A minibinder against a Bradyrhizobium cold-shock protein

The starting design is an 87-residue helical minibinder that lies across the strands and adjoining loops of a cold-shock protein from an unclassified Bradyrhizobium. The target sequence may represent just one domain of that protein. All structures and binding effects here are model predictions, and experiments could show something different.

Target: MPIARVTFVNQNRGFGFLRPESERDADLFFPVSNVVTDFDSIEVGDRVDYETLHDDRKPVGRQSKAVAVRVIGR

Starting design: MMIEELKELLKEAERLLDIGAVPGMERERKRVHDRAVRALEGLISKQDIEDLKEAWRMFPSAAGQLDILEVIRDYLKEEIEKLEAAQ

The binder's third and fourth helices, with the loop between them, cover an aromatic patch formed by target F8, F15, F17 and F29. At one edge, binder D48 and D51 hydrogen-bond to target N10, and binder E78 pairs with target R13. At another, binder L17, A21, A63, L66 and E70 meet the target loop around V60, G61 and R62. Each round makes one substitution in the parent sequence, meaning the best design so far, and only an improvement is carried forward.

Once M58K is introduced, the predicted interaction with the target weakens. The methionine, in the third helix, only grazes target T7, F8 and R19, and the lysine grazes just T7 and F8. These faint contacts explain little, though a positive charge may be unwelcome near R19.

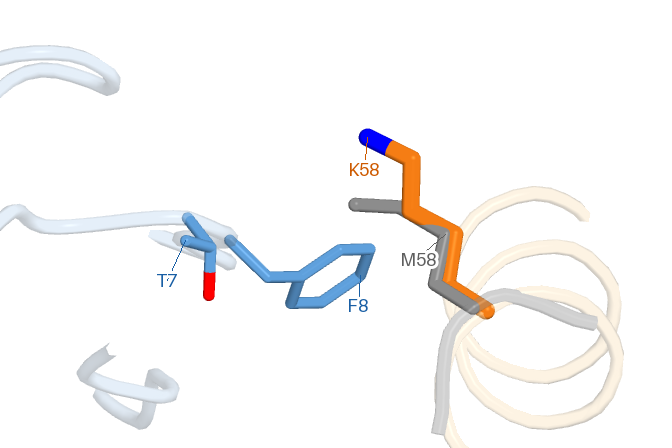
M58K near target T7 and F8, with the old side chain gray, the new one orange and target residues blue. Dashes in these pictures mark polar contacts in a single prediction; the description keeps to bonds found in a majority of the models.

The predicted affinity of the F59W variant comes out far behind that of the parent sequence. The phenylalanine reaches from its loop to target T7, F8, F17 and D27. With tryptophan the model finds no reliable binding arrangement, suggesting that the double ring is too bulky here.

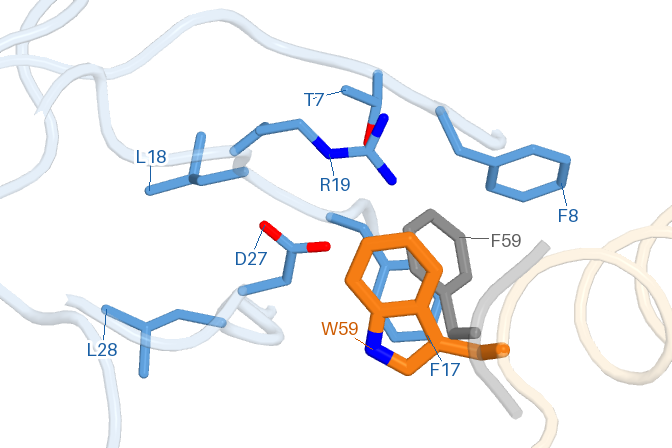
F59W among target T7, F8, F17 and D27.

For D67E, the computed result is a large loss in binding. The aspartate, in the fourth helix, rests against target F17 and F29, while the glutamate variant cannot be placed with confidence. Both carry the same charge, so the extra methylene is the likely problem.

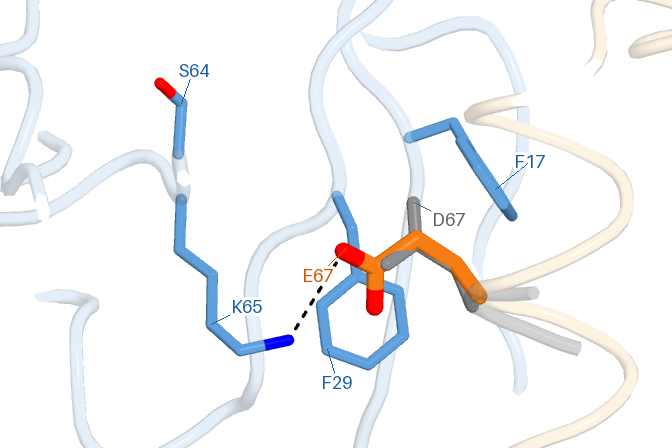
D67E beside target F17 and F29.

The L17I variant is expected to bind much worse. This first-helix leucine lies against target R62 and hydrogen-bonds to it through the binder backbone. Isoleucine leaves the pose uncertain, perhaps because branching next to the backbone disturbs that close approach.

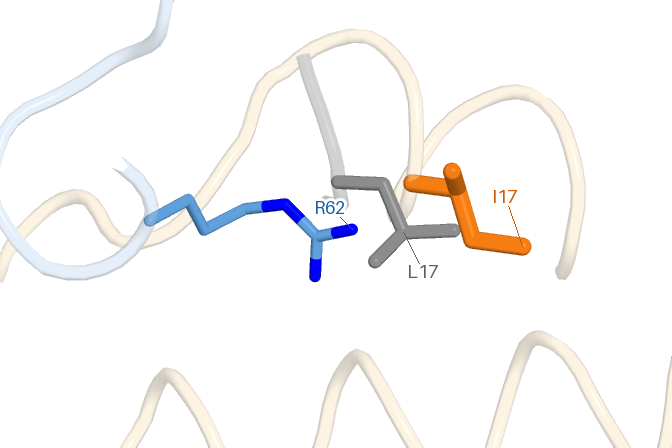
L17I next to target R62.

With A21M in place, the modelled binder holds the target far less well. The loop alanine touches target V60, and their backbones share a hydrogen bond. Methionine yields no dependable complex, and its length may keep the two backbones apart.

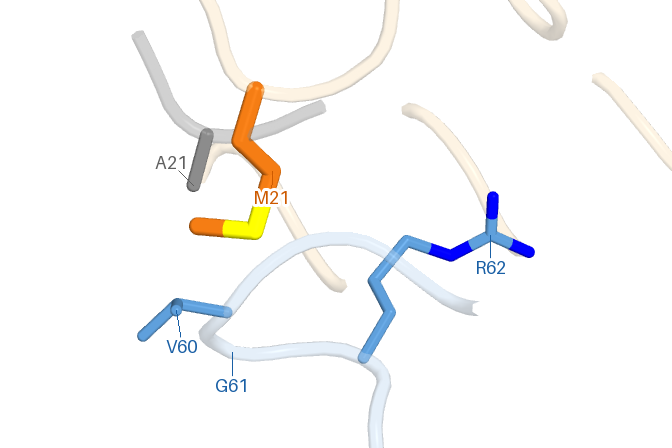
A21M facing target V60, G61 and R62.

The prediction for D51N is a large loss. The third-helix aspartate sits against target F8 and N10 and hydrogen-bonds to N10. Asparagine is nearly the same size, yet gives no trustworthy pose, which points to a need for the charge or for two accepting oxygens.

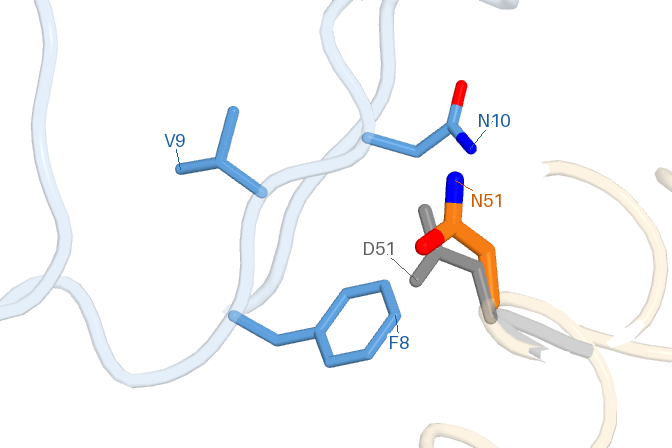
D51N, laid onto the parent's pose, near target F8, V9 and N10.

Once A55R is introduced, the computed interaction weakens sharply. The alanine brings the third helix up against target F8. With arginine the binder has no settled placement, probably because a long, charged side chain cannot fit where a methyl group sat.

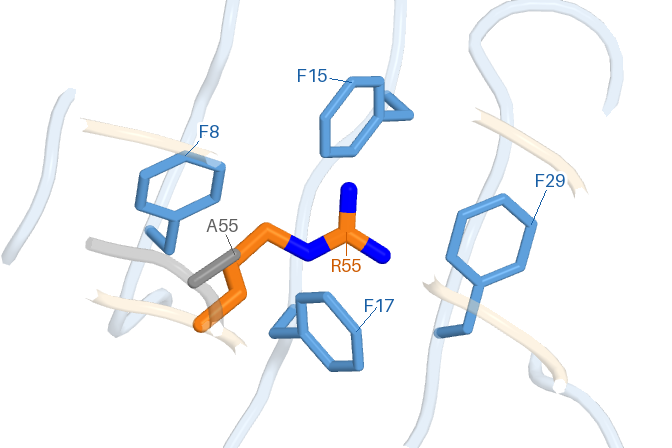
A55R with target F8, F15, F17 and F29.

In predicted affinity, E78Y falls far behind the parent sequence. The glutamate, late in the fourth helix, forms a salt bridge with target R13. Tyrosine cannot supply that charge pairing, a plausible reason why its complex is modelled without confidence.

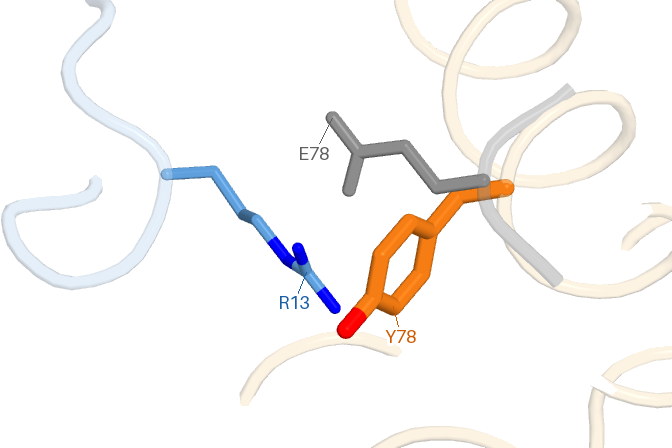
E78Y beside target R13.

For A63S, the computed result is rough parity with the parent sequence. Alanine and serine both sit against target G61 from the fourth helix. The added hydroxyl appears to be tolerated without finding a partner on the target, and the alanine stays.

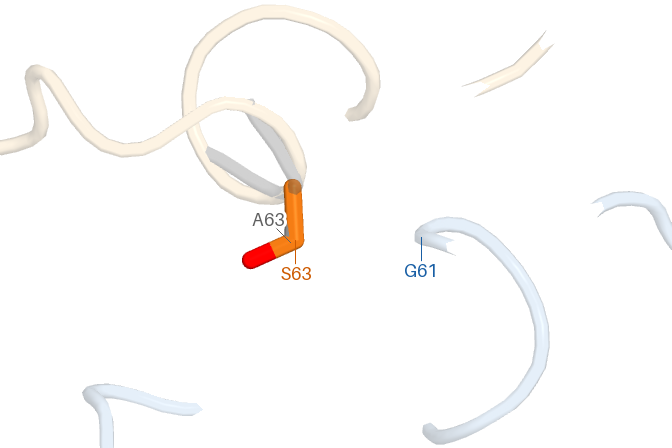
A63S against target G61.

The D48G variant is predicted to bind far worse. The third-helix aspartate hydrogen-bonds to target N10 and N12 and also leans on N12, whereas glycine keeps no lasting contact. Losing those bonds probably accounts for the drop, and glycine may loosen the helix too.

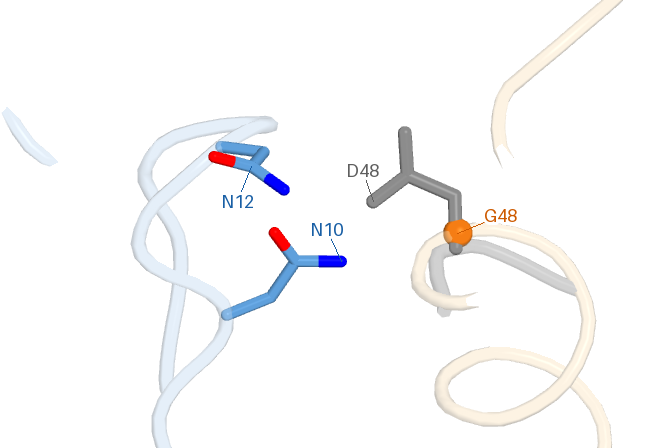
D48G near target N10 and N12.

With L17F in place, the expected binding is much poorer. The new ring still touches target R62, but the backbone hydrogen bond is gone. Binder A21 trades its packing on target V60 for G61, while binder D48 and L66 stop packing against target N12 and G61, respectively. The larger side chain seems to shift the whole binder.

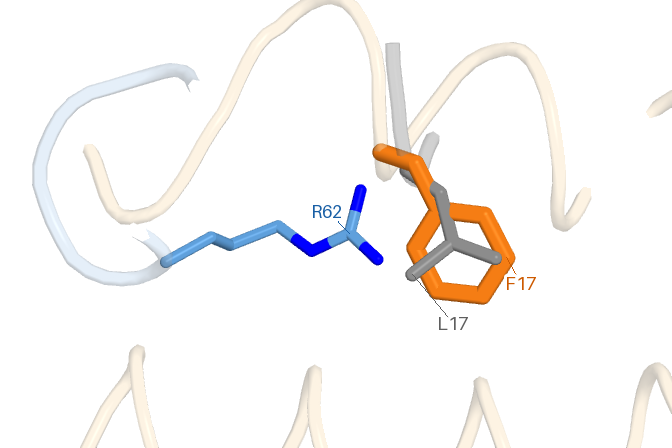
L17F next to target R62.

The model's verdict on E70Y is a large loss. This fourth-helix glutamate forms salt bridges with target R62 and K65, and the tyrosine variant has no convincing pose. A bulky neutral ring is presumably a poor replacement for an acid between two positive groups.

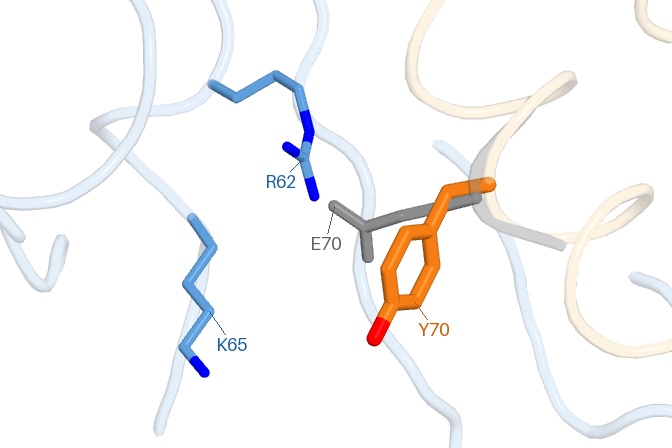
E70Y with target R62 and K65.

Once F59Y is introduced, the predicted interaction strengthens. Tyrosine keeps the ring contacts with target F8, F17 and D27 and replaces simple packing on T7 with a hydrogen bond. Unlike tryptophan, it retains the shape of the original ring, and its added polar group likely explains the gain. This variant becomes the parent sequence.

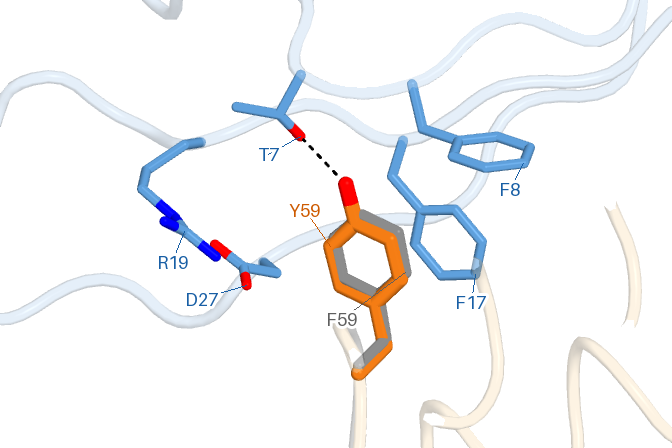
F59Y among target T7, F8, F17, R19 and D27.

The computed affinity of A21Y comes out far behind the new parent sequence. Tyrosine lies against target R62, giving up the alanine's contact and backbone hydrogen bond with V60. Binder L17 also loses its packing on R62, and binder A63 and L66 leave target G61. As with methionine, there seems to be too little room.

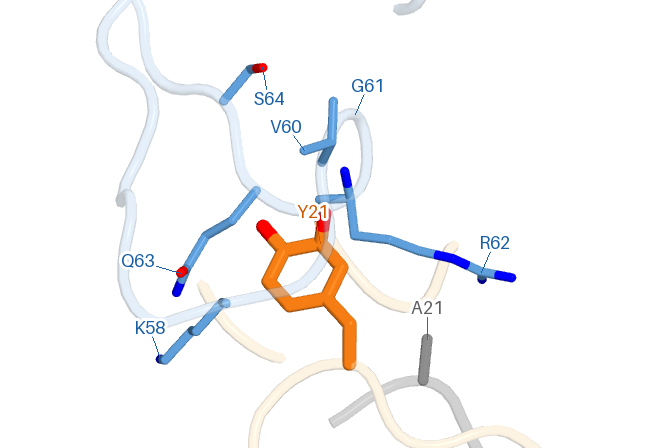
A21Y beside target V60, G61 and R62.

For G64N, the predicted result is a gain over the parent sequence. The fourth-helix glycine hardly reaches target F17, whereas asparagine rests on that ring and hydrogen-bonds to the backbone of target D27. These additions apparently outweigh a lost contact between binder L66 and target G61. The parent sequence now carries F59Y/G64N.

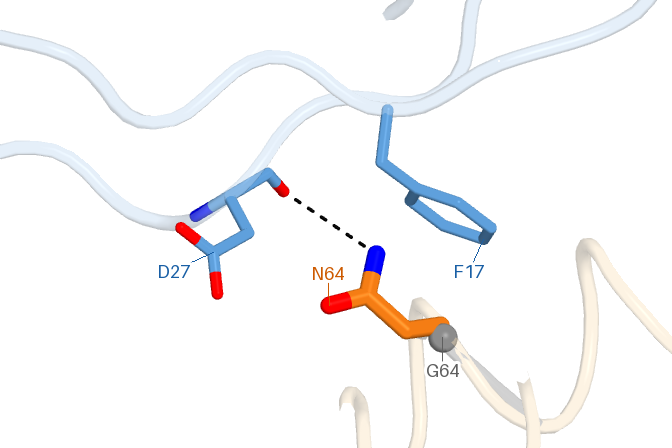
G64N with target F17 and D27.

The Y59G variant is modelled as binding far worse. In the current parent, the tyrosine hydrogen-bonds to both the side chain and backbone of target T7 and sits against F8, F17 and D27. Glycine leaves no credible pose, consistent with this site needing a ring of suitable size.

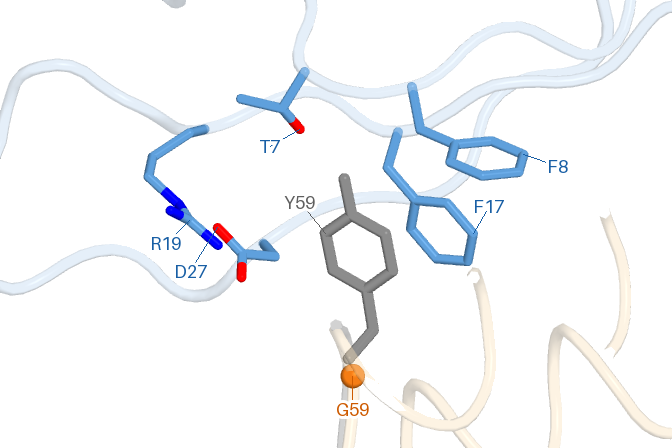
Y59G, laid onto the parent's pose, near target T7, F8, F17 and D27.

With L17S in place, the binder is expected to bind less well. Serine keeps the backbone hydrogen bond to target R62 and adds another, but the leucine's packing disappears, as do binder E70's packing and salt bridge with R62. The drop is milder than with isoleucine or phenylalanine, perhaps because the backbone bond survives.

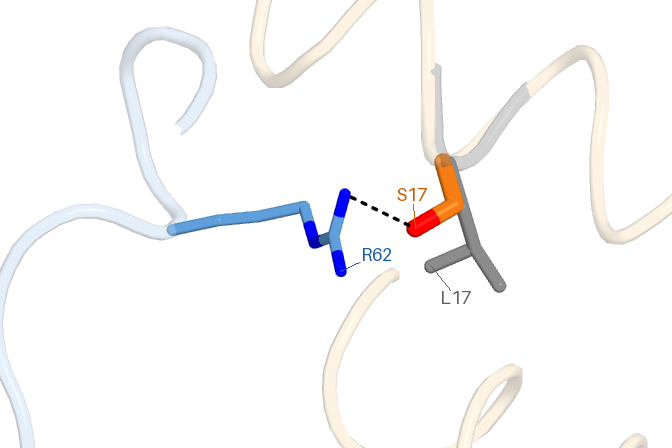
L17S next to target R62.

The prediction for L66I is a loss. Both side chains touch target R62 from the fourth helix, but with isoleucine, binder A63 no longer meets target G61 and binder E70 no longer packs against R62. The altered branching may nudge these neighbors out of position.

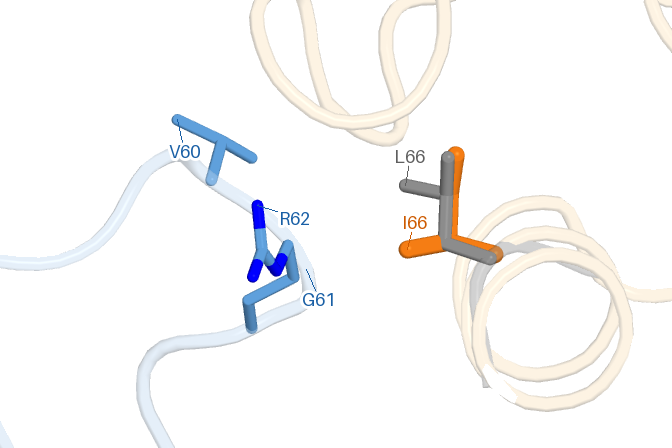
L66I facing target V60, G61 and R62.

Once E70D is introduced, the predicted interaction persists essentially unaltered. The shorter aspartate gives up the glutamate's packing on target R62 but preserves the salt bridge. Taken with the tyrosine result, this suggests that charge matters more than reach here. The glutamate is retained.

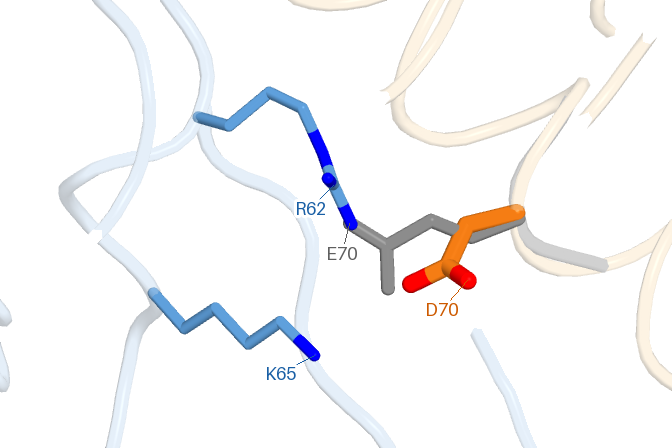
E70D with target R62 and K65.

The best design overall is F59Y/G64N, which is predicted to bind far better than the starting design and has a confidently modelled interface.

Final design: MMIEELKELLKEAERLLDIGAVPGMERERKRVHDRAVRALEGLISKQDIEDLKEAWRMYPSAANQLDILEVIRDYLKEEIEKLEAAQ

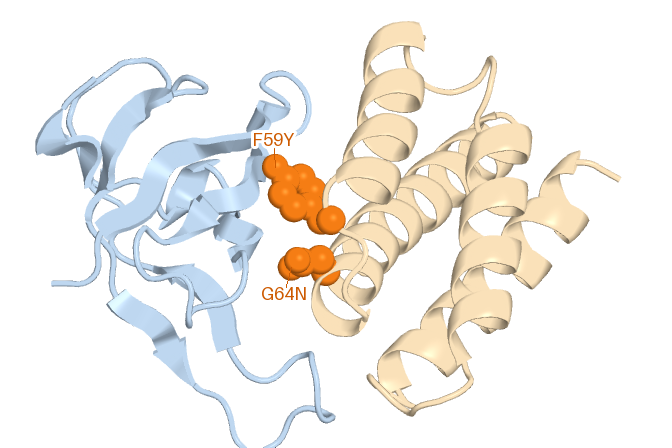
The final complex, with the target pale blue, the binder pale orange and the side chains changed by F59Y/G64N as orange spheres.

The predictions favor a binder that covers the target's aromatic patch closely and adds hydrogen bonds at its rim. Tyrosine at binder position 59 and asparagine at 64 do both, touching target F17 while bonding to T7 and the D27 backbone, respectively. Around them, the model prefers a small alanine at 55, a short aspartate at 67 and methionine over lysine at 58. Binder I68 and V71 add hydrophobic cover over target F15, F17 and F29, although neither is varied.

At the edges, the predictions favor acids: binder D48 and D51 for the target's N10 and N12 region, E78 for target R13, and either glutamate or aspartate at 70 for target R62. Along the target loop from V60 to R62, they favor leucine at binder positions 17 and 66, alanine at 21, and alanine or serine at 63, with the backbone hydrogen bonds from 17 and 21 intact.

The changes to avoid are removing those acids, adding bulk at 21 or 55, and replacing the ring at 59 with tryptophan or glycine. Even conservative swaps deserve care on this surface, since leucine to isoleucine at 17 or 66, aspartate to asparagine at 51, and aspartate to glutamate at 67 all reduce predicted binding.